Scientist: The target is a tautomerase family protein from Alphaproteobacteria.

Target sequence: MVYRTFHGRDTGVLSGFTGIYRIEVLSHSQDRRMPFNKLHVPQDLPASMCHAINDLLHECLVETCGVNPDDFFCIVSRYPADDMIFHPTFLGDRDPAATIVIEIALLAGRSDEQKEALFVDMRNRLAGIGFEPANSIMFLIENNPIDWSFSPAGSVKSVLGRSNG

Starting antibody Fv: VH: QVQLQQSGAELVRAGSSVKMSCKASGYTFTSYDINWVKQRPGQGLEWIGYINPYKGETSYNEKFKGKTTLTVDRSSSTAYMQLRSLTSEDAAVYFCARDRNFQTPYGLIKLGSWGQGTTLTVSS VL: DIQMTQTTSSLSASLGDRVTISCRASQDITFFLNWYQQKPDGTVKLLIYYILILASGVPSRFSGSGSGTDYSLTISNLEHEDIATYFCQQDYQLPVTFGGGTKLEIK

In silico complex, binder last:
């Protein structure tokens, strides 16, 4: 199912300009909200590195996948090396004991091109702060507004349906 | 787009106090810290401190503790800085600036959006 | 407090030149190094963060490098709009501190 993000205008963000690639980068559809990220890391990864990785991941999602900059949900989980068991050479060459896993839950609707850009851009950013990009595994878990609940008010589908119809 | 509109220039007598404002727009005010930075003529930039608009928590550069008080008014999306017991050393341009990242409790400060500055002149 | 030092206070170069501005920290600050540009009218913007990542809207002729205590900002193919003062800043620990600035003039 392809979601129609708003093309065109908006919402109190911009002039009446409706160019396909501009407006809406500028107005951002509310349907592109709510990434929830989990960063799975070796126990000894410095906290400063975790914070930088979280920061860069959020930016990457904003720039490649149109995530609203204000939507930040992330948890970090730390593991002893013996609990991080990864194939060292499947589709790459990694040090299992130094590998991080980046798990991203977000609403469906991104294109293959956006997802490829996310993975490439994130690895470039990891290299930029001195983290070996080969020591990263990333995957997406896509779902729908009915699959999220942030409060007793109900699912995201219910809450947004009441305000938008 | 993020905008920080600062109050106008101030001319204030030595020994008194001044309170300047920084009105934010274009983003969720409570999601990002507001920092304040001092620039004296011919000198570099000095970080004064920040305030978290959601919790009201502050962090000050030790040099400015006792001199400054940072507050916010969430209803008007406005941050304030009060300077007291003014001396000629306080004459400077003062900037408010928003942190790029709203969730960092770790002291990461990357000032992504800046106000235009408020010039403070202190008369004897 | 971590002292940030920009030993060159002013610099002149010609349009189209490649210019490098240096910054030194009094201790290892790893990748917590940012650069700001202050235009002659006093306006300030974030230029580079995490040593080398360009802020939104910053032209690709700007680049950053360095590690440990020694950092650089490089401007290739200098343009008239690059007349400004450039500040490095560490956010490794509080209080965050800035270099003294390097004023760039174009002949």
């Amino acid at each position: 199912m392809v979601y129609r993000t708003f093309h065109g205008r908006d919402t109190g963000v911009l002039s009446g300009f409706t160019g396909i690639y501009r407006i809406e980068v500028l107005s951002h559809s509310q349907d592109r909200r709510m990434p929830f990220n989990k960063l799975h890391v070796p126990q000894d990864l410095p906290a400063s590195m975790c914070h930088a990785i979280n920061d860069l991941l959020h930016e990457c999602l904003v720039e490649t996948c149109g995530v609203n900059p204000d939507d930040f949900f992330c948890i970090v989980s730390r593991y002893p090396a013996d609990d991080m068991i990864f194939h060292p050479t499947f589709l790459g060459d990694r040090d299992p004991a130094a590998t991080i896993v980046i798990e991203i839950a977000l609403l469906a609707g991104r294109s293959d091109e956006q997802k490829e850009a996310l993975f490439v851009d994130m690895r470039n950013r990891l290299a930029g702060i001195g983290f070996e990009p080969a020591n990263s595994i990333m995957f997406l878990i896509e779902n729908n507004p009915i699959d999220w609940s942030f409060s007793p008010a109900g699912s995201v589908k219910s809450v947004l349906g009441r305000s938008n119809g | 787009q993020v905008q920080l509109q600062q109050s106008g220039a101030e001319l204030v007598r030595a020994g008194s106090s001044v309170k300047m404002s920084c009105k934010a727009s274009g983003y969720t005010f409570t999601s990002y810290d507001i920092n304040w930075v001092k620039q004296r003529p011919g000198q570099g930039l000095e970080w004064i401190g920040y305030i978290n608009p959601y919790k009201g928590e502050t962090s000050y550069n030790e040099k400015f503790k006792g001199k400054t008080t940072l507050t916010v008014d969430r209803s008007s999306s406005t941050a304030y800085m009060q300077l007291r017991s003014l001396t000629s050393e306080d004459a400077a341009v003062y900037f408010c600036a928003r942190d790029r990242n709203f969730q960092t409790p770790y002291g990461l400060i990357k000032l992504g959006s800046w106000g235009q500055g408020t010039t403070l002149t202190v008369s004897s | 407090d971590i002292q940030m030092t920009q030993t060159t206070s002013s610099l002149s170069a010609s349009l189209g030149d490649r210019v490098t501005i240096s910054c030194r920290a009094s201790q290892d600050i790893t990748f917590f190094l940012n650069w700001y540009q202050q235009k002659p009218d006093g306006t300030v913007k974030l230029l580079i963060y995490y040593i080398l990542i360009l802020a939104s809207g910053v032209p690709s002729r700007f680049s950053g490098s360095g590690s440990g205590t020694d950092y650089s900002l490089t401007i290739s193919n200098l343009e008239h709009e690059d007349i400004a003062t450039y500040f490095c800043q560490q956010d490794y620990q509080l209080p965050v501190t800035f270099g003294g600035g390097t004023k760039l003039e174009i002949k």

Colleague: All structures and binding effects here are computed, not measured.

Scientist: Numbering each chain sequentially, what happens with heavy p.Tyr106Lys plus light p.Phe32Ile and p.Tyr50Arg?

Colleague: Predicted affinity falls, and the mutant has no reliable pose. Originally, heavy Tyr106 rests on target His51 and light Phe32 on target Ser48, while light Tyr50 covers target Ala52, Asp55, Leu56 and Ile129 and hydrogen-bonds to Asp55. Removing three rings may cost too much packing.

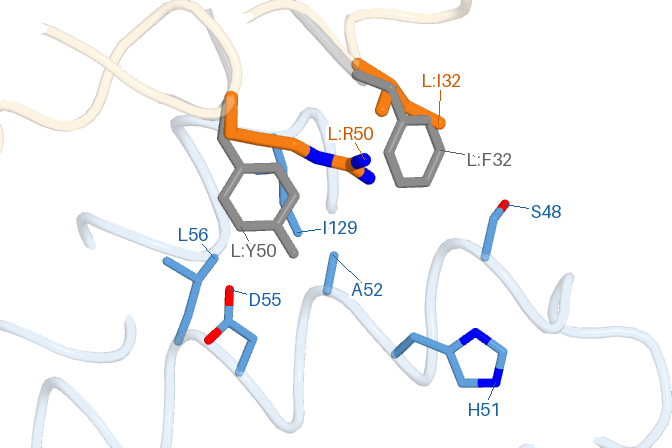
Light p.Tyr50Arg and p.Phe32Ile overlaid near target Ser48 and Asp55, with old side chains gray, new ones orange and target residues blue. Here and below, any dashes link polar atoms that lie close in one sampled model; the description keeps to bonds found in a majority of the models.

Scientist: And heavy p.Asn101His and p.Gln103Pro with light p.Phe31Val?

Colleague: They are predicted to weaken binding. In the reference, heavy Asn101 hydrogen-bonds to target Asp55, heavy Gln103 grazes target Phe72, and light Phe31 covers target Ser48, Met49, Ala52 and Ile129. Proline might distort CDR-H3, but the mutant's placement is uncertain and no edit is isolated.

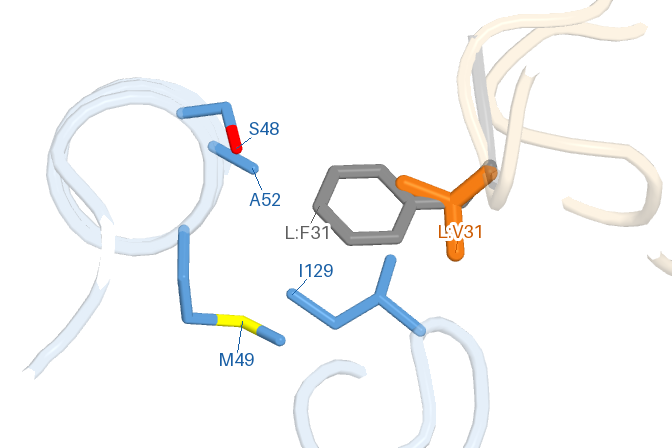
Light p.Phe31Val overlaid near target Ser48, Met49, Ala52 and Ile129.

Scientist: What about heavy p.Phe102Arg, in CDR-H3?

Colleague: It is inferior by the score, with no dependable pose. The original ring lies against Asp70 and Phe72 in a target loop. In these surroundings, a flexible, charged arginine may not replace that packing.

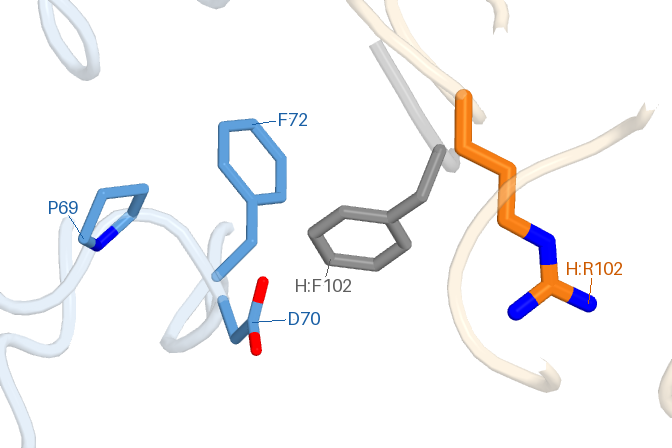
Heavy p.Phe102Arg overlaid near target Pro69, Asp70 and Phe72.

Scientist: Heavy p.Gln103Met with light p.Phe32Trp and p.Ile53Leu?

Colleague: The modelled interaction gets weaker. Heavy Gln103 and light Ile53 only brush the target, the latter at Leu56 and Arg125. Tryptophan might crowd target Ser48, though without a trustworthy pose the cause stays open.

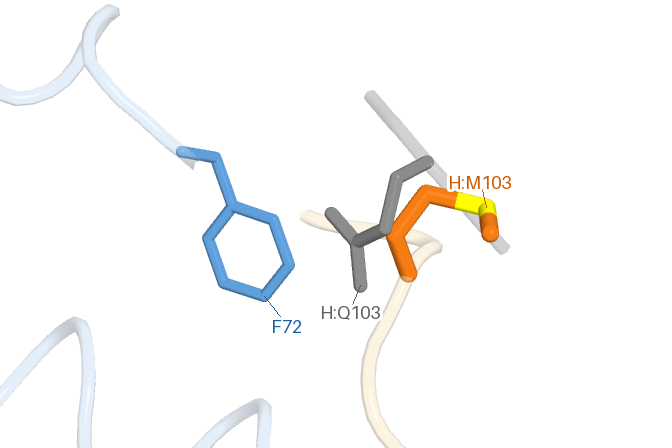
Heavy p.Gln103Met overlaid near target Phe72.

Scientist: How does light p.Tyr50Lys fare, in CDR-L2?

Colleague: Predicted affinity falls, and the docking becomes uncertain. Lysine could in principle pair with target Asp55, but tyrosine supplies both a hydrogen bond and a broad face for the nonpolar residues alongside. Charge is probably a poor substitute.

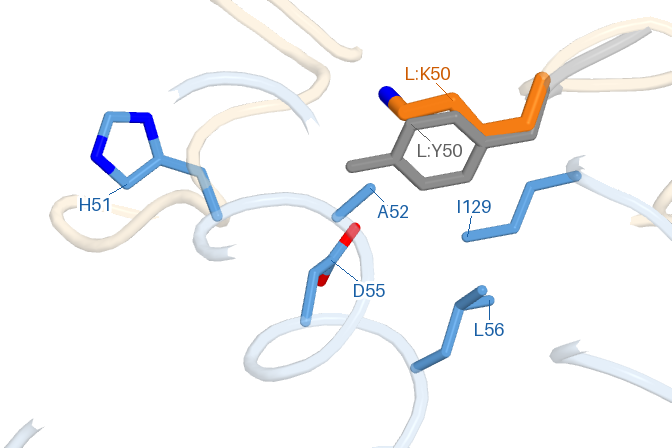
Light p.Tyr50Lys overlaid near target Ala52, Asp55, Leu56 and Ile129.

Scientist: And heavy p.Lys110Arg with light p.Tyr50Leu and p.Leu52Met?

Colleague: This mutant is inferior by the score and cannot be placed reliably. In the reference, heavy Lys110 skims target Asp55 and light Leu52 rests on target Gly128. Leucine at light 50 lacks tyrosine's ring and hydroxyl, which may matter, though the other edits could contribute.

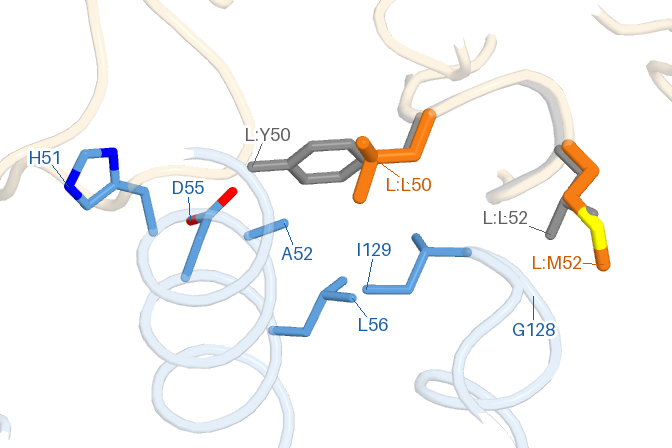
Light p.Tyr50Leu and p.Leu52Met overlaid near target Asp55, Leu56 and Gly128.

Scientist: What does heavy p.Tyr32Val do, in CDR-H1?

Colleague: It is predicted to weaken binding, leaving the pose unresolved. The tyrosine hydrogen-bonds to target Asp70, which a short, nonpolar valine side chain cannot do.

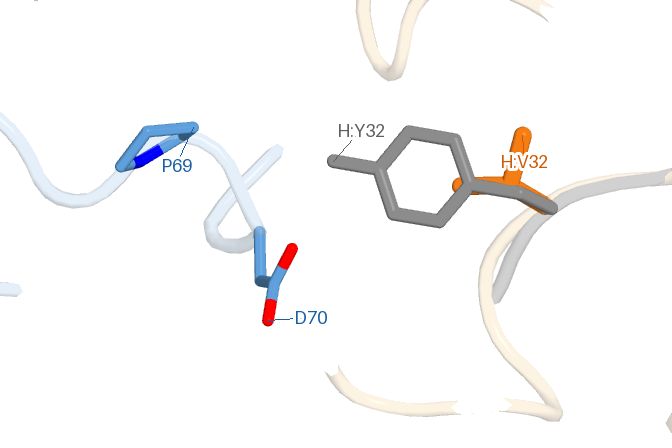
Heavy p.Tyr32Val overlaid near target Pro69 and Asp70.

Scientist: And light p.Tyr49His, in the framework?

Colleague: The modelled interaction gets weaker, with no convincing pose. The tyrosine packs against target Glu59 and hydrogen-bonds to it. Histidine is also aromatic and polar, but perhaps too short here.

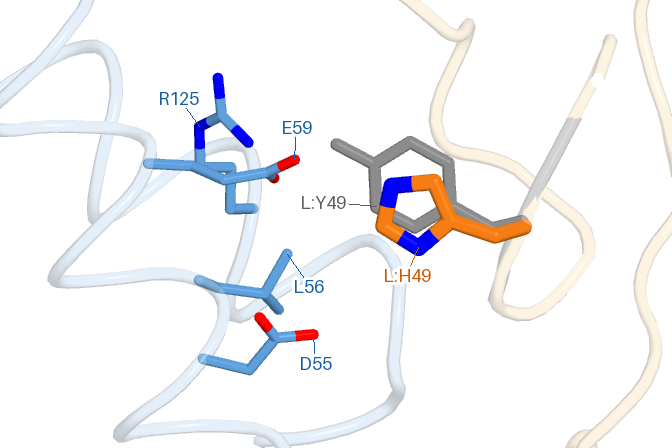
Light p.Tyr49His overlaid near target Leu56, Glu59 and Arg125.

Scientist: What about light p.Ile53Gln, in CDR-L2?

Colleague: Predicted affinity rises sharply. Where isoleucine hardly reaches target Leu56 and Arg125, glutamine packs against both and hydrogen-bonds to the Arg125 backbone. Its length and amide tip probably provide an anchor. The pose shifts and light Tyr49 loses its contacts with target Glu59, so those appear dispensable. This mutant becomes the reference.

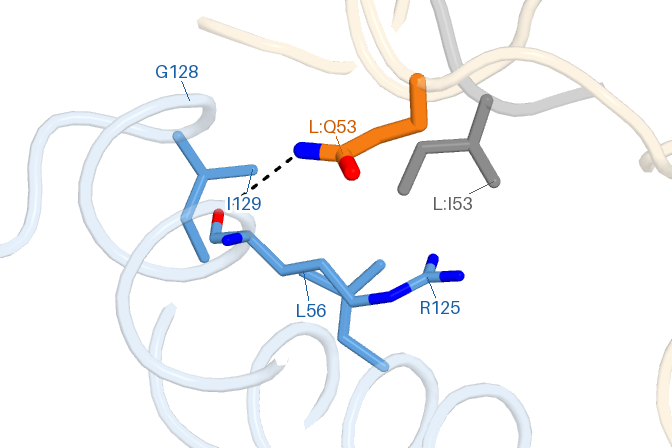
Light p.Ile53Gln beside target Leu56 and Arg125.

Scientist: On that background, heavy p.Ser31Leu, p.Asn101Phe and p.Phe102Arg?

Colleague: Together they are predicted to strengthen binding, and all carry forward. Heavy Leu31 packs against target Asp70, where serine makes no steady contact. Heavy Phe101 trades asparagine's hydrogen bond with target Asp55 for packing, and heavy Arg102 keeps the contact with target Phe72. The pose moves, and heavy Arg100 loses a salt bridge to target Asp55.

Added packing may outweigh the polar losses, but no single edit earns the credit. Since p.Phe102Arg alone is inferior by the score on the starting design, its surroundings may matter.

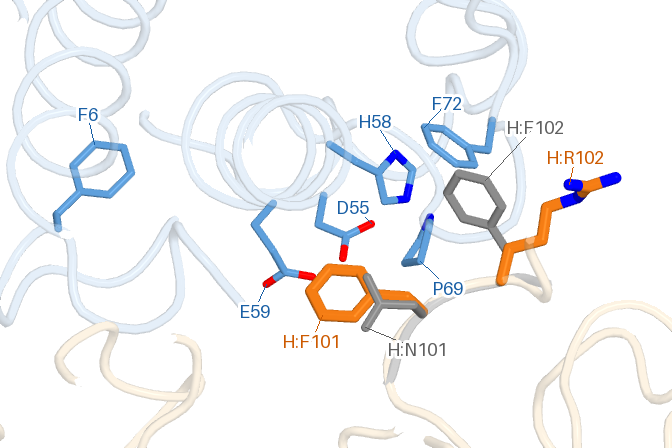
Heavy p.Phe102Arg and p.Asn101Phe near target Asp55 and Phe72.

Scientist: Next, heavy p.Tyr32Asn?

Colleague: Predicted affinity falls, and the pose shifts. Tyrosine now packs against target Asp70 and hydrogen-bonds to both it and the target Pro69 backbone, whereas asparagine holds no steady contact. Taken with valine, this suggests the position needs reach as well as polarity.

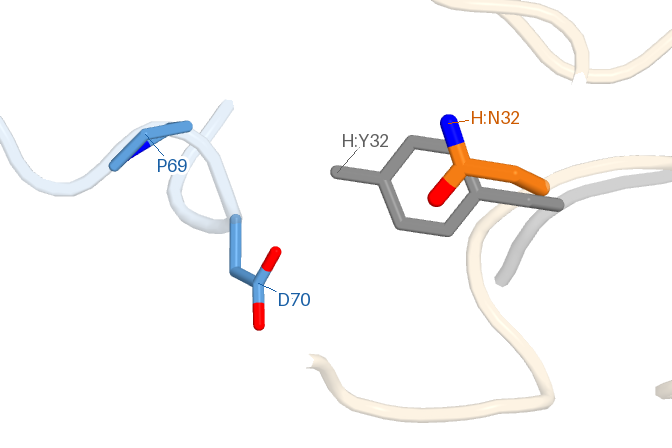
Heavy p.Tyr32Asn near target Pro69 and Asp70.

Scientist: And light p.Phe31Val by itself, in CDR-L1?

Colleague: The modelled interaction gets stronger, making this the reference. Valine keeps target Met49 and Ile129 but gives up Ser48 and Ala52. As the pose adjusts, heavy Leu108 meets target His51 and light Phe32 meets target Met49, while heavy Thr28 loses a backbone hydrogen bond to target Asp70. The smaller side chain may let its neighbours settle closer. The earlier mutant containing this edit probably suffers from its other edits or its background.

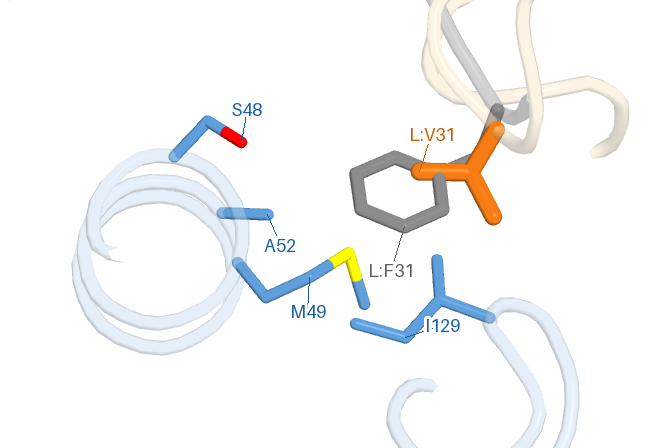
Light p.Phe31Val near target Met49 and Ile129.

Scientist: What about light p.Ala55Val, in CDR-L2?

Colleague: Predicted affinity is essentially unchanged, so the reference stands. The pose shifts, but neither side chain steadily touches the target.

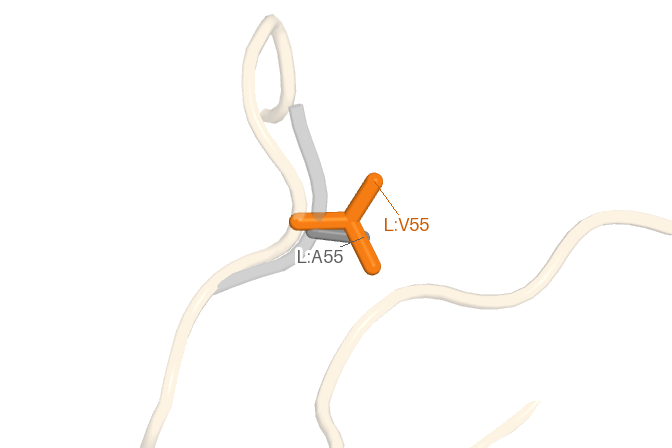
Light p.Ala55Val in overlay, with no target residue close enough to draw.

Scientist: Heavy p.Thr104Ser, in CDR-H3?

Colleague: It is about level by the score, and threonine stays. Serine keeps the hydrogen bond to target His51 but loses the packing, while heavy Pro105 gains contact with that histidine, perhaps compensating.

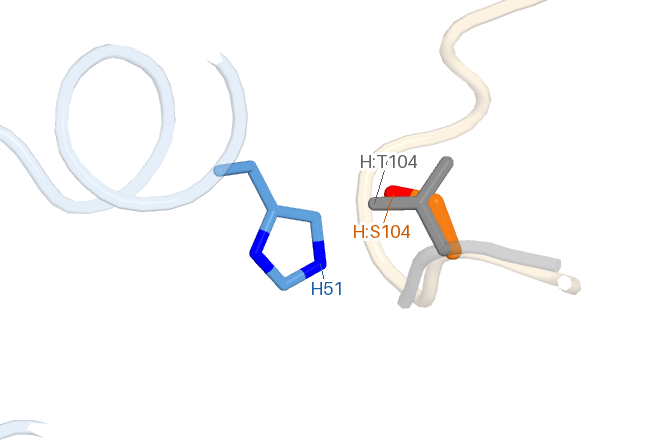
Heavy p.Thr104Ser beside target His51.

Scientist: And light p.Ser56Asp, in CDR-L2?

Colleague: That is predicted to weaken binding. Serine just brushes target Glu63, whereas aspartate puts a negative charge near target Glu59 and Glu63, which probably repel it.

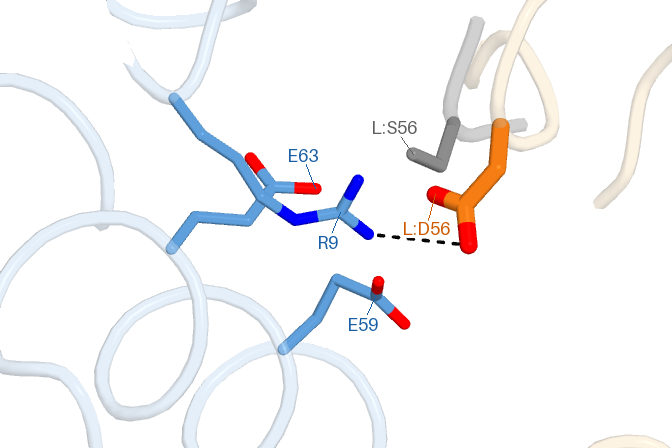
Light p.Ser56Asp near target Glu59 and Glu63.

Scientist: Which design is best overall?

Colleague: The one carrying heavy p.Ser31Leu, p.Asn101Phe and p.Phe102Arg with light p.Phe31Val and p.Ile53Gln. Its predicted affinity is far above the start's, and its interface is modelled with confidence.

Final sequence: VH: QVQLQQSGAELVRAGSSVKMSCKASGYTFTLYDINWVKQRPGQGLEWIGYINPYKGETSYNEKFKGKTTLTVDRSSSTAYMQLRSLTSEDAAVYFCARDRFRQTPYGLIKLGSWGQGTTLTVSS VL: DIQMTQTTSSLSASLGDRVTISCRASQDITVFLNWYQQKPDGTVKLLIYYILQLASGVPSRFSGSGSGTDYSLTISNLEHEDIATYFCQQDYQLPVTFGGGTKLEIK

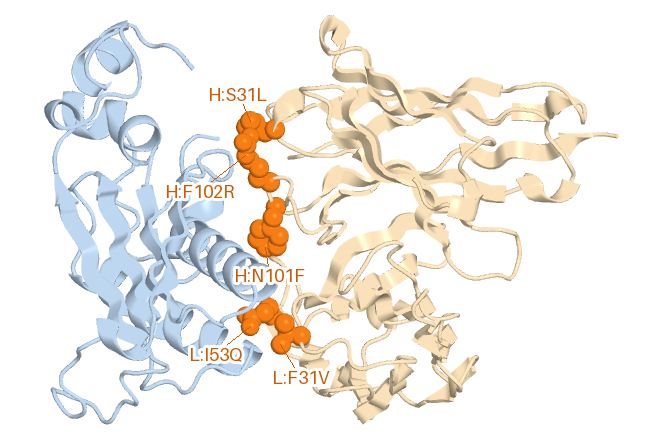
The final complex, with the target pale blue, the binder pale orange and changed side chains as orange spheres.

Scientist: So what does this target want from a binder?

Colleague: On the target's helical surface, the predictions favor glutamine at light 53 to hydrogen-bond with Arg125, tyrosine at light 50 to span Asp55 and its nonpolar neighbours, and a compact hydrophobic residue at light 31 against Met49 and Ile129. Light Tyr49 ends up bonded to target Arg125, heavy Arg100 pairs with target Glu59, and either threonine or serine at heavy 104 bonds to target His51.

At the target's loop, they favor tyrosine at heavy 32, reaching Pro69 and Asp70. Heavy Leu31, Phe101 and Arg102 are supported only as a set. They argue against shortening heavy Tyr32 or light Tyr49, trading light Tyr50's ring for a charge, and placing an acid near target Glu59 and Glu63.